Student: The target is the STAS/SEC14 domain-containing protein from Cesiribacter, and the binder is a 64-residue minibinder.
Target sequence: MSVLVAGEVLLQESYVEITYSSREKIIIARWKGFLTVEQTRRGCELMSKVIAEKGLSRHLSDHAELRILGREVQEYLVGTWFYEVERLGLRKIAVRVAADIFAKATVQKVNTEQQYGQLSITTFGSCDAAVKWLKQEEES
Starting binder sequence: MSEEKAEEAVRAYQARKRELAREHRAARRAAAGSSPEVIARIDRRYRGERGFAFLDFLQRLNNN

Here is the predicted structure of the unmutated complex.
């Protein structure tokens, strides 16, 4: 059924589905609901292993069904995981949010790319736009 | 949730980013001539603050 993004399911939990697209060389996480730091760490540690094993530089984080990113989760991501994956060779993270939410943020239509050391993190209203950006060739 | 709330979230995030950029530049100026380790600590602090601002912005969009 998920023929639009063919890939290997690496983790399937009520709070996250992690797949690897060998065609696109993208690791994908679809987060759902209210994340605890333990759930986030489990998914992120798996992704770190895959990023290291396969030499991946691109990640898609789908937040369309995500409800809560609590402070404890934010602290883990900012203080630990972003540094870890940067060190492992990750360079681009596309964050997908729901299209209606993205459309409602209409004041700034300019590139929302954020730079965190060598990581570029950018937000999109669709998976298609996110994947297109992730596939762009990097100069550095 | 209304377009007004989403626009407010965007404006708040952009204002926070500008504020952090100003503070980061000021901190580096105040530390002019300091060791590379001091400068790196300042840069790491502001990278953290920008990360929090971004994730908080995403949270606000999702909770509109």
């Amino acid at each position: 059924m998920s023929v639009l993004v063919a890939g290997e399911v690496l983790l399937q939990e009520s709070y996250v589905e992690i797949t690897y697209s060998s065609r696109e060389k993208i690791i994908i996480a679809r987060w759902k609901g209210f994340l605890t730091v333990e759930q986030t760490r489990r998914g992120c540690e798996l992704m770190s292993k895959v990023i290291a094993e396969k030499g991946l530089s691109r990640h898609l984080s789908d937040h369309a069904e995500l409800r809560i990113l609590g402070r404890e989760v934010q602290e883990y991501l900012v203080g630990t995981w972003f540094y870890e994956v940067e060190r492992l060779g990750l360079r681009k993270i596309a964050v997908r949010v729901a299209a209606d939410i993205f459309a409602k943020a209409t004041v700034q239509k300019v590139n929302t790319e954020q730079q965190y050391g060598q990581l570029s993190i950018t937000t999109f209203g669709s998976c298609d736009a996110a994947v297109k950006w992730l596939k762009q060739e990097e100069e550095s | 949730m209304s377009e007004e709330k989403a626009e407010e979230a965007v404006r708040a995030y952009q204002a926070r980013k500008r504020e952090l950029a100003r503070e980061h530049r000021a901190a580096r100026r105040a530390a002019a001539g300091s060791s590379p380790e001091v400068i790196a600590r300042i840069d790491r602090r502001y990278r953290g603050e920008r990360g929090f601002a971004f994730l908080d912005f995403l949270q606000r969009l999702n909770n509109n």

Tutor: Nobody has measured binding here: the structures and the outcomes alike are computed by a structure prediction model.

Student: Hey, glutamine in place of Arg50, tyrosine in place of Phe52 and lysine in place of Asn62, all on the binder's second helix: good idea or bad idea for binding?

Tutor: Bad idea; predicted binding drops, so the starting design stays the incumbent. Arg50's backbone hydrogen-bonds to the target's Tyr116, and Gln50 has no steady contact. Tyr52 keeps Phe52's contacts with target Gln74, Glu75 and Val78 but loses Arg71. Lys62 does gain hydrogen bonds to the backbone of target Leu66 and Arg67. The binder also shifts on the target, so the loss can't be pinned on one mutation.

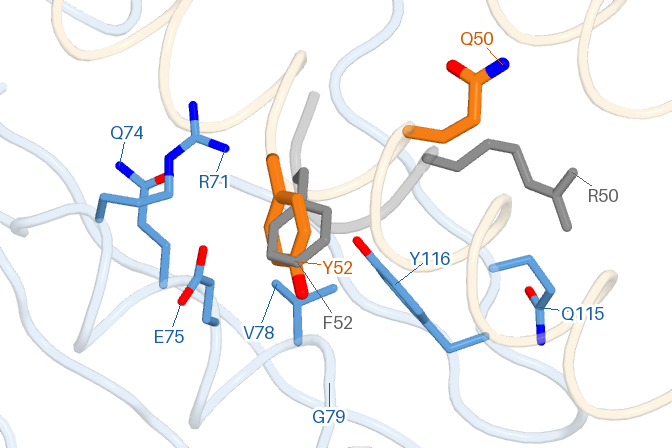
Close-up of tyrosine in place of Phe52 and glutamine in place of Arg50, with target residues including Arg71, Gln74, Glu75, Val78 and Tyr116; the old side chain is gray, the new one orange and the target blue. In every panel, a dashed line is a polar contact in that particular model; a bond that most other predictions lack is treated as absent in the text.

Student: If glutamine took the place of Glu7, on the first helix, would you call the result a stronger or weaker binder?

Tutor: Stronger, and by a large predicted margin. Gln7 is carried forward in the new incumbent. Yet the contacts hardly change: Glu7 lies loosely near the target's Lys104, Thr106 and Val107, and Gln7 near Lys104 and Val107. The mutation removes a negative charge, but beside a positive lysine that would not obviously help. The contacts don't explain the size of this gain.

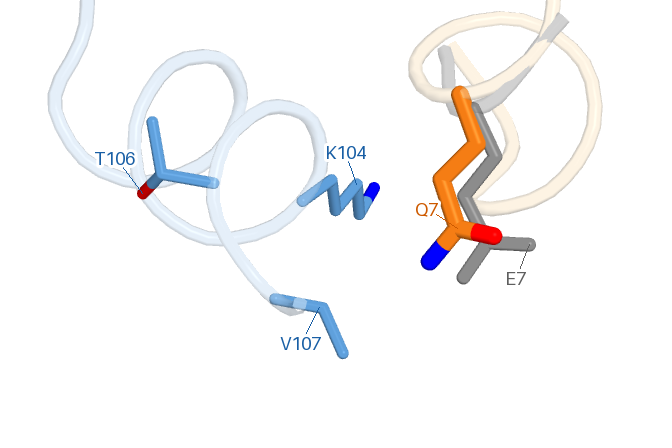
Close-up of glutamine in place of Glu7, with target residues Lys104, Thr106 and Val107.

Student: I'd be very thankful if you could tell me whether the variant with alanine in place of Gly51, on helix 2, loses or gains affinity relative to the incumbent.

Tutor: Neither gain nor loss is predicted, so Gly51 stays. Glycine only grazes target Val78 and Tyr116, while alanine rests firmly against both. Elsewhere, Phe54 loses its contact with target Gln114. One methyl group is a small addition, which may be why little changes.

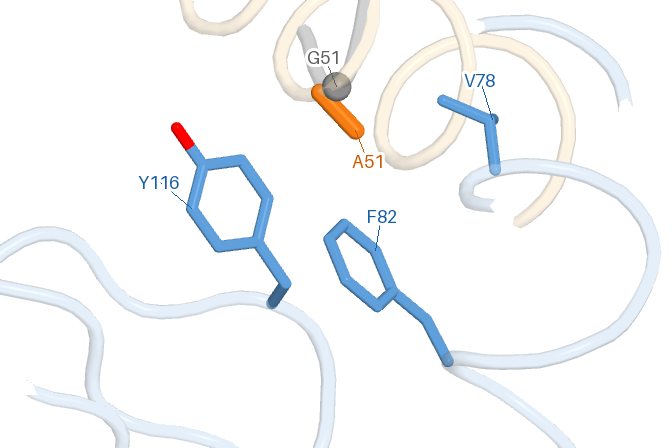
Close-up of alanine in place of Gly51, with target residues Val78, Phe82 and Tyr116.

Student: Does alanine in place of Gln59, near the end of helix 2, cost us anything in binding to the target?

Tutor: No cost; predicted binding holds, and the incumbent keeps Gln59. The glutamine side chain touches target Ile68 and Leu69 and hydrogen-bonds to Leu69's backbone. Alanine is too short to do the same and only skims Leu69 and Gln74. By inference, that polar contact contributes little in this model.

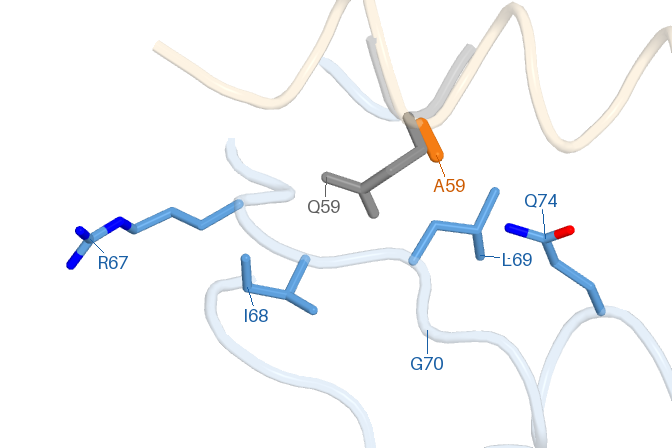
Close-up of alanine in place of Gln59, with target residues Arg67, Ile68, Leu69, Gly70 and Gln74.

Student: Might the variant with tryptophan in place of Tyr13, on helix 1, and methionine in place of Arg50 be expected to bind the target more poorly?

Tutor: No; it is predicted to bind better, and both mutations enter the incumbent. Tyr13 hydrogen-bonds to the target's Gln114, whereas Trp13 gives that up and lies against Thr112. Arg50's backbone bond to Tyr116 goes too, leaving Met50 loosely near Gln114. Tryptophan's larger aromatic surface may compensate, but the two mutations came together, so neither can take the credit.

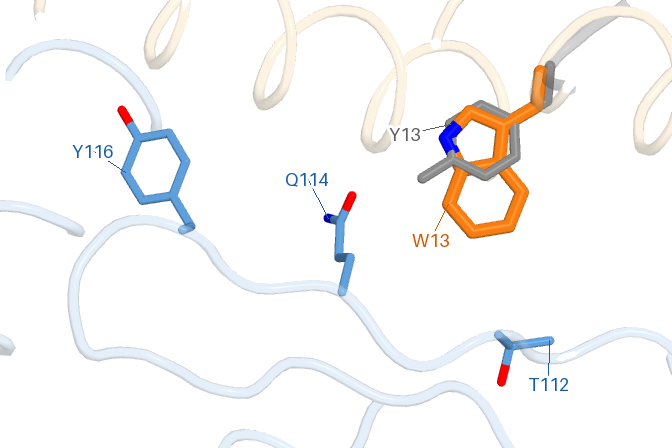
Close-up of tryptophan in place of Tyr13, with target residues Thr112, Gln114 and Tyr116.

Student: Could you give me your best estimate of whether serine in place of both Ala21, on helix 1, and Asn63, at the end of helix 2, strengthens, weakens or preserves binding to the target?

Tutor: Preserves it, by this predicted estimate, so neither serine is kept. Position 21 has no steady target contact before or after. Asn63 has none either, and Ser63 only comes near target Arg67. Small changes at the rim of an interface plausibly matter little.

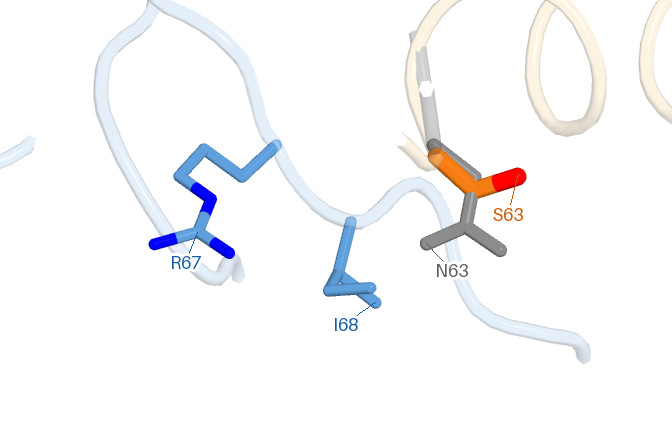
Close-up of serine in place of Asn63, with target residues Arg67 and Ile68.

Student: Hey, alanine in place of Gly51 again, now that Trp13 and Met50 are in the incumbent: good idea or bad idea for binding?

Tutor: Neither, really. Predicted binding holds steady, and glycine stays. As before, Ala51 settles against target Val78 and Tyr116. Around it, Met50's backbone gains a hydrogen bond to Tyr116, and Trp13 swaps Thr112 for Gln114, while Arg47 loses Gly117. The gains and losses may roughly cancel.

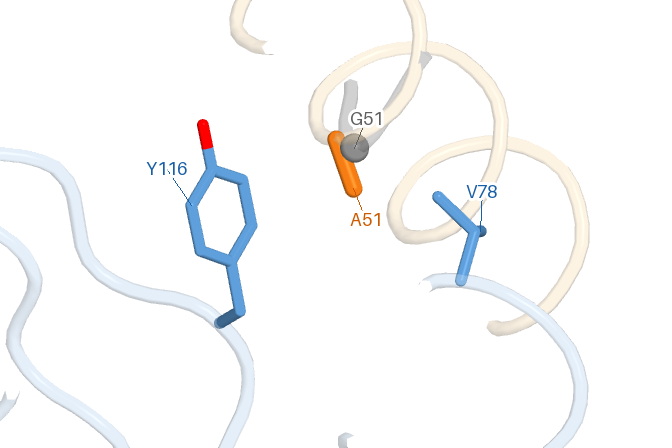
Close-up of alanine in place of Gly51 in the newer incumbent, with target residues Val78 and Tyr116.

Student: If serine replaced Ala21 by itself, would you call the result a stronger or weaker binder?

Tutor: Neither; it is predicted to be comparable to before, and Ala21 stays. Neither side chain steadily touches the target, which fits the flat result. Trp13 does pick up a contact with target Gln114, without a visible benefit.

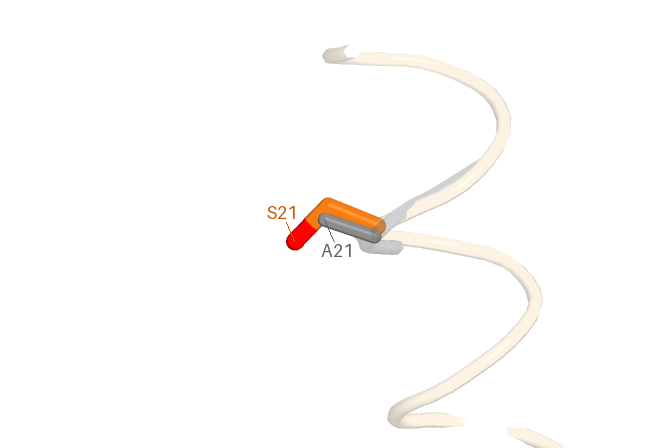
Close-up of serine in place of Ala21, where no target residue is close enough to be drawn.

Student: I'd be very thankful if you could tell me whether the variant with alanine in place of Gln59, tried on this newer incumbent, loses or gains affinity.

Tutor: Neither gain nor loss is predicted, and Gln59 stays. In this incumbent Gln59 is only loosely near target Leu69, Gly70 and Gln74, and Ala59 is still near Leu69 and Gln74. With so little contact at stake, a flat result is unsurprising.

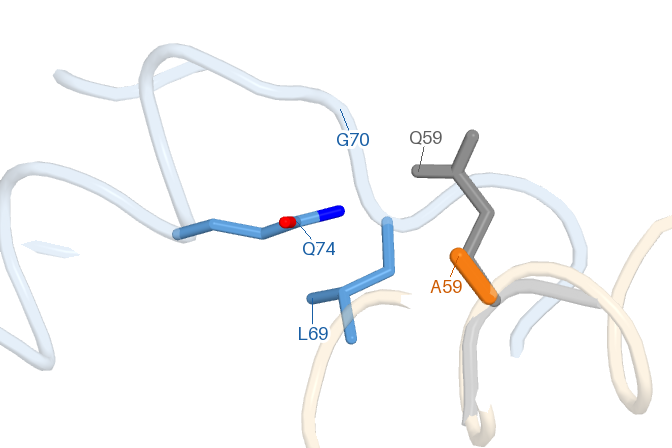
Close-up of alanine in place of Gln59 in the newer incumbent, with target residues Leu69, Gly70 and Gln74.

Student: Does the combination of threonine in place of Ser2, in the leading loop, aspartate in place of Gly48 and alanine in place of Gly51, both on helix 2, cost us anything in binding to the target?

Tutor: No, it is predicted to gain binding, and all three mutations join the incumbent. Gly48 only grazes target Val78 and Tyr116; Asp48 touches Val78 and Tyr83 and hydrogen-bonds to Tyr83. Ala51 again rests on Val78 and Tyr116, and Thr2 stays loosely near Lys104, as Ser2 was. Ala51 alone was neutral twice, so Asp48's new polar contact is a plausible source of the gain, though no variant isolates it.

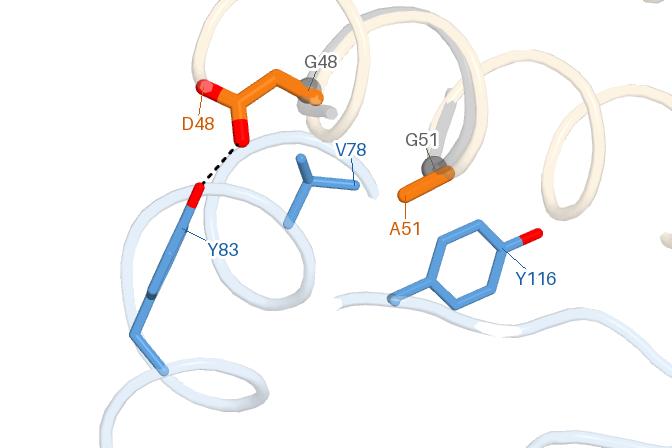
Close-up of aspartate in place of Gly48 and alanine in place of Gly51, with target residues Val78, Tyr83 and Tyr116.

Student: Might the variant with proline in place of Val10, glutamate in place of Lys17, both on helix 1, and isoleucine in place of Leu55, on helix 2, be expected to bind the target more poorly?

Tutor: Yes, much poorer binding is predicted, and the incumbent stands. Val10 sits against target Ala105 and Val110; Pro10 touches Gln108 instead. Glu17 stays near Gln114 but not Asn111, and Ile55 keeps Gln74 and Phe82 but loses Leu69 and Leu77. Met1 and Glu3 also lose contacts with Lys104. Proline tends to disrupt helices, so it is a natural suspect, but the three changes aren't separated.

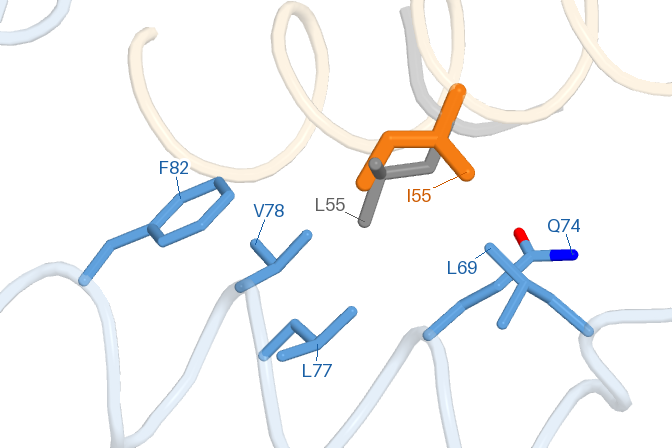
Close-up of isoleucine in place of Leu55, with target residues Leu69, Gln74, Leu77, Val78 and Phe82.

Student: Could you give me your best estimate of whether phenylalanine in place of Arg44 and methionine in place of Phe52, both on helix 2, strengthens, weakens or preserves binding to the target?

Tutor: Preserves it, by this predicted estimate, and the incumbent is unchanged. Arg44 touches target Tyr83 and hydrogen-bonds to it; Phe44 keeps only the touch. Met52 reaches the same residues as Phe52: Arg71, Gln74, Glu75 and Val78. Both newcomers are large and hydrophobic, which may be enough at these spots.

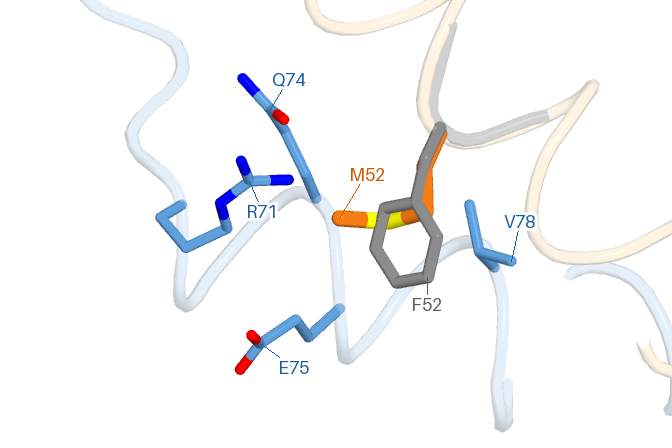
Close-up of methionine in place of Phe52, with target residues Arg71, Gln74, Glu75 and Val78.

Student: Hey, valine in place of Gln7, tryptophan in place of Asp48 and lysine in place of Phe54: good idea or bad idea for binding?

Tutor: Bad idea; predicted binding drops a long way, and none is kept. Phe54 lies against target Val95 and Ile121, while Lys54 touches Val110 instead. Trp48 keeps Val78 and Tyr83 and adds Phe82, but without Asp48's hydrogen bond, and Val7 has no steady contact. The binder sits differently on the target, so blame can't be divided. A charged lysine replacing a greasy phenylalanine is one likely contributor.

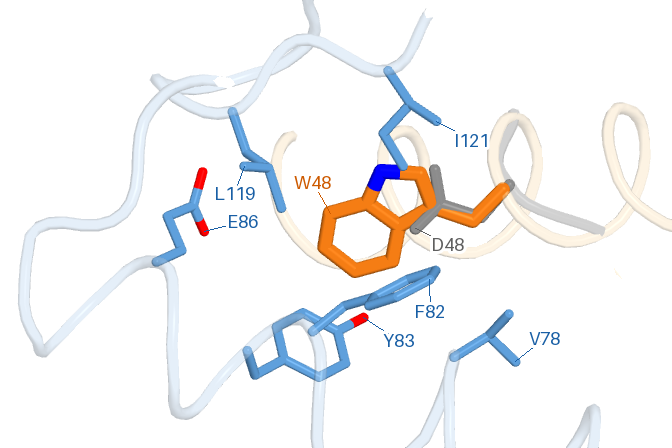
Close-up of tryptophan in place of Asp48, the old binder laid onto the new pose, with target residues including Val78, Phe82, Tyr83 and Glu86.

Student: If valine took the place of Ala6, on helix 1, would you call the result a stronger or weaker binder?

Tutor: Neither; it is predicted to be comparable to before, so Ala6 stays. Both side chains rest on the target's Lys104 and Ala105. The extra bulk reaches no new residue, which may be why nothing moves.

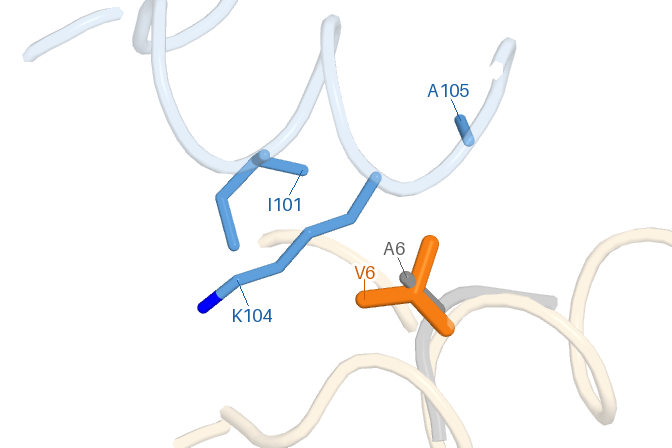
Close-up of valine in place of Ala6, with target residues Ile101, Lys104 and Ala105.

Student: I'd be very thankful if you could tell me whether the variant with glutamate in place of Arg44 loses or gains affinity relative to the incumbent.

Tutor: Neither gain nor loss is predicted, and Arg44 stays. Arginine's hydrogen bond to target Tyr83 disappears, and Glu44 only comes near that tyrosine. Even reversing the charge leaves the outcome flat, so this contact seems to carry little weight in the model.

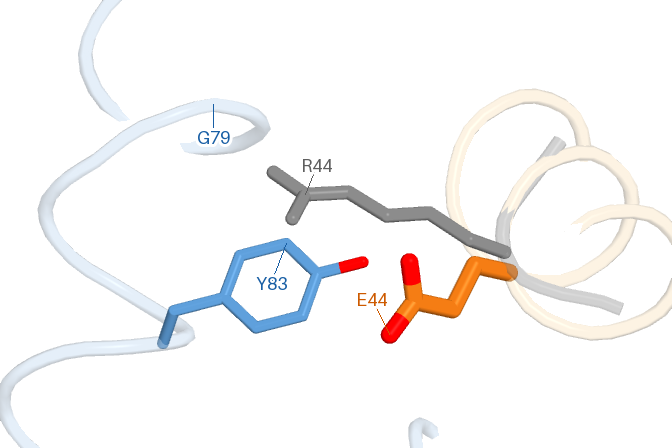
Close-up of glutamate in place of Arg44, with target residues Gly79 and Tyr83.

Student: Does aspartate in place of Glu3, on helix 1, together with methionine in place of Arg47, on helix 2, cost us anything in binding to the target?

Tutor: Yes, a plain loss of binding is predicted, and the incumbent stands. Arg47 touches target Tyr83 and Tyr116 and forms a salt bridge with Glu86. Met47 keeps Tyr116 and adds Gly117, but an uncharged side chain can't make that salt bridge. Asp3, one carbon shorter than glutamate, keeps Lys104 but loses Val107. The pair leaves their shares unresolved.

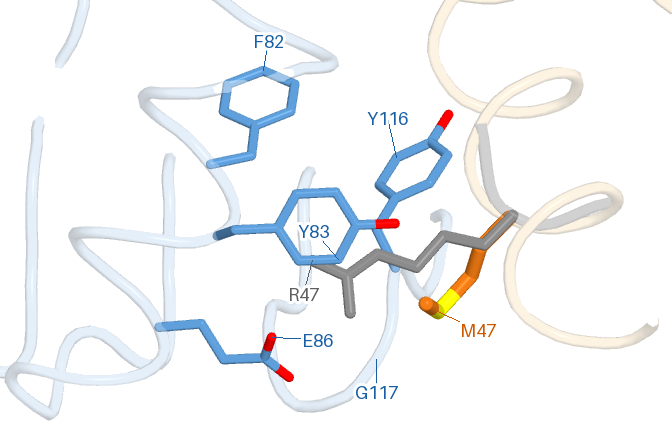
Close-up of methionine in place of Arg47, with target residues Phe82, Tyr83, Glu86, Tyr116 and Gly117.

Student: Might the variant with isoleucine in place of Ala6 and leucine in place of Arg44 be expected to bind the target more poorly?

Tutor: No; predicted binding is similar, and neither mutation is kept. Ile6 keeps target Lys104 and Ala105 and adds Ile101. Leu44 still touches Tyr83 but loses the hydrogen bond. Met1's backbone bond to Lys104 also vanishes, so the added hydrophobic contact may simply be offset.

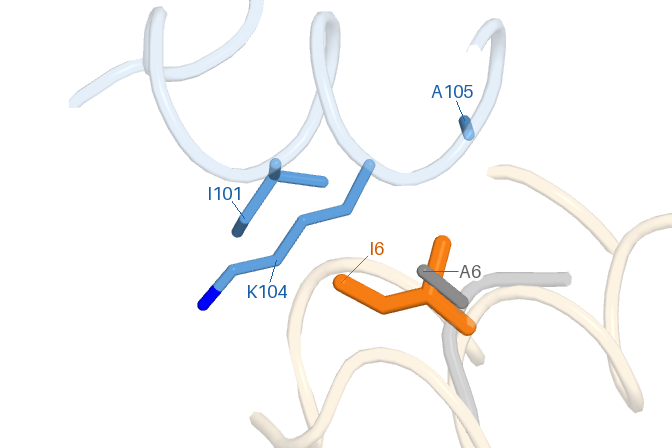
Close-up of isoleucine in place of Ala6, with target residues Ile101, Lys104 and Ala105.

Student: Could you give me your best estimate of whether aspartate in place of Met1, glycine in place of Gln14 and tyrosine in place of Arg47 strengthens, weakens or preserves binding to the target?

Tutor: Weakens it greatly, by this predicted estimate, so the incumbent remains. Met1 touches target Ile101 and its backbone hydrogen-bonds to Lys104; Asp1 has no steady contact. Gln14's loose approach to Val110 ends with glycine. Tyr47 touches Gly117 but loses Tyr83, Tyr116 and the salt bridge with Glu86. Losing that charge pairing probably hurts, but three mutations are mixed here.

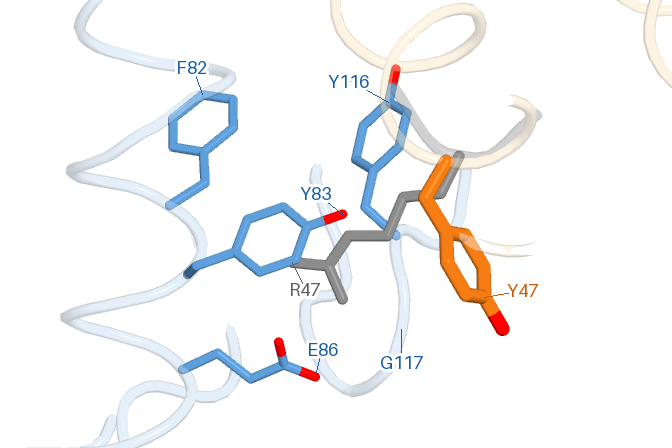
Close-up of tyrosine in place of Arg47, from the step that also changes Met1 and Gln14, with target residues Phe82, Tyr83, Glu86, Tyr116 and Gly117.

Student: Hey, tyrosine in place of Arg47 alone: good idea or bad idea for binding?

Tutor: Bad idea; predicted binding drops plainly, though less severely than in the triple mutant. Tyr47 touches target Gln115, Tyr116 and Gly117, but it loses Tyr83 and the salt bridge with Glu86. Since nothing else is mutated, the loss belongs to this position, and the missing positive charge is the likeliest reason.

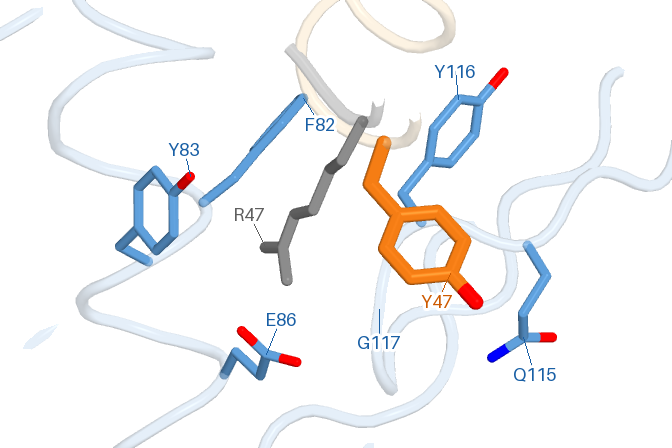
Close-up of tyrosine in place of Arg47 alone, with target residues Phe82, Tyr83, Glu86, Gln115, Tyr116 and Gly117.

Student: With every step told, which design is the overall best?

Tutor: The incumbent carrying Thr2, Gln7, Trp13, Asp48, Met50 and Ala51. It is predicted to bind far better than the starting design.
Final binder sequence: MTEEKAQEAVRAWQARKRELAREHRAARRAAAGSSPEVIARIDRRYRDEMAFAFLDFLQRLNNN

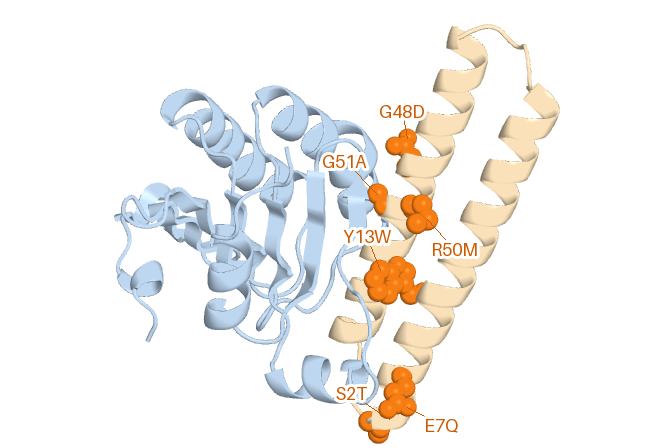
The whole final complex, target pale blue and binder pale orange, with the side chains that differ from the start as orange spheres.

Student: So what does this target want from a binder?

Tutor: The predictions favor a positive, long side chain at position 47, where arginine meets target Glu86 between Tyr83 and Tyr116. Tyrosine alone weakens it, and methionine does so alongside another change.

Helix 2 also needs a hydrophobic face. Phe52, Phe54, Leu55 and Leu58 cover target residues from Leu69 to Phe82, plus Val95 and Ile121. Methionine seems tolerated at 52. Lysine at 54 and isoleucine at 55 appear only in failing groups, so avoiding them is sensible but unproven.

On helix 1, glutamine is clearly favored over glutamate at 7, for reasons the contacts don't show. Keep proline out of position 10, with the caveat that it was never tested alone. Tryptophan at 13 with methionine at 50 is favored as a pair, and aspartate at 48, facing Tyr83, as part of a trio.

Other positions are forgiving: 6 accepts small or branched hydrophobic side chains, 44 accepts varied ones, and alanine does as well as glutamine at 59. Effort is better spent on protecting Arg47 and the hydrophobic face.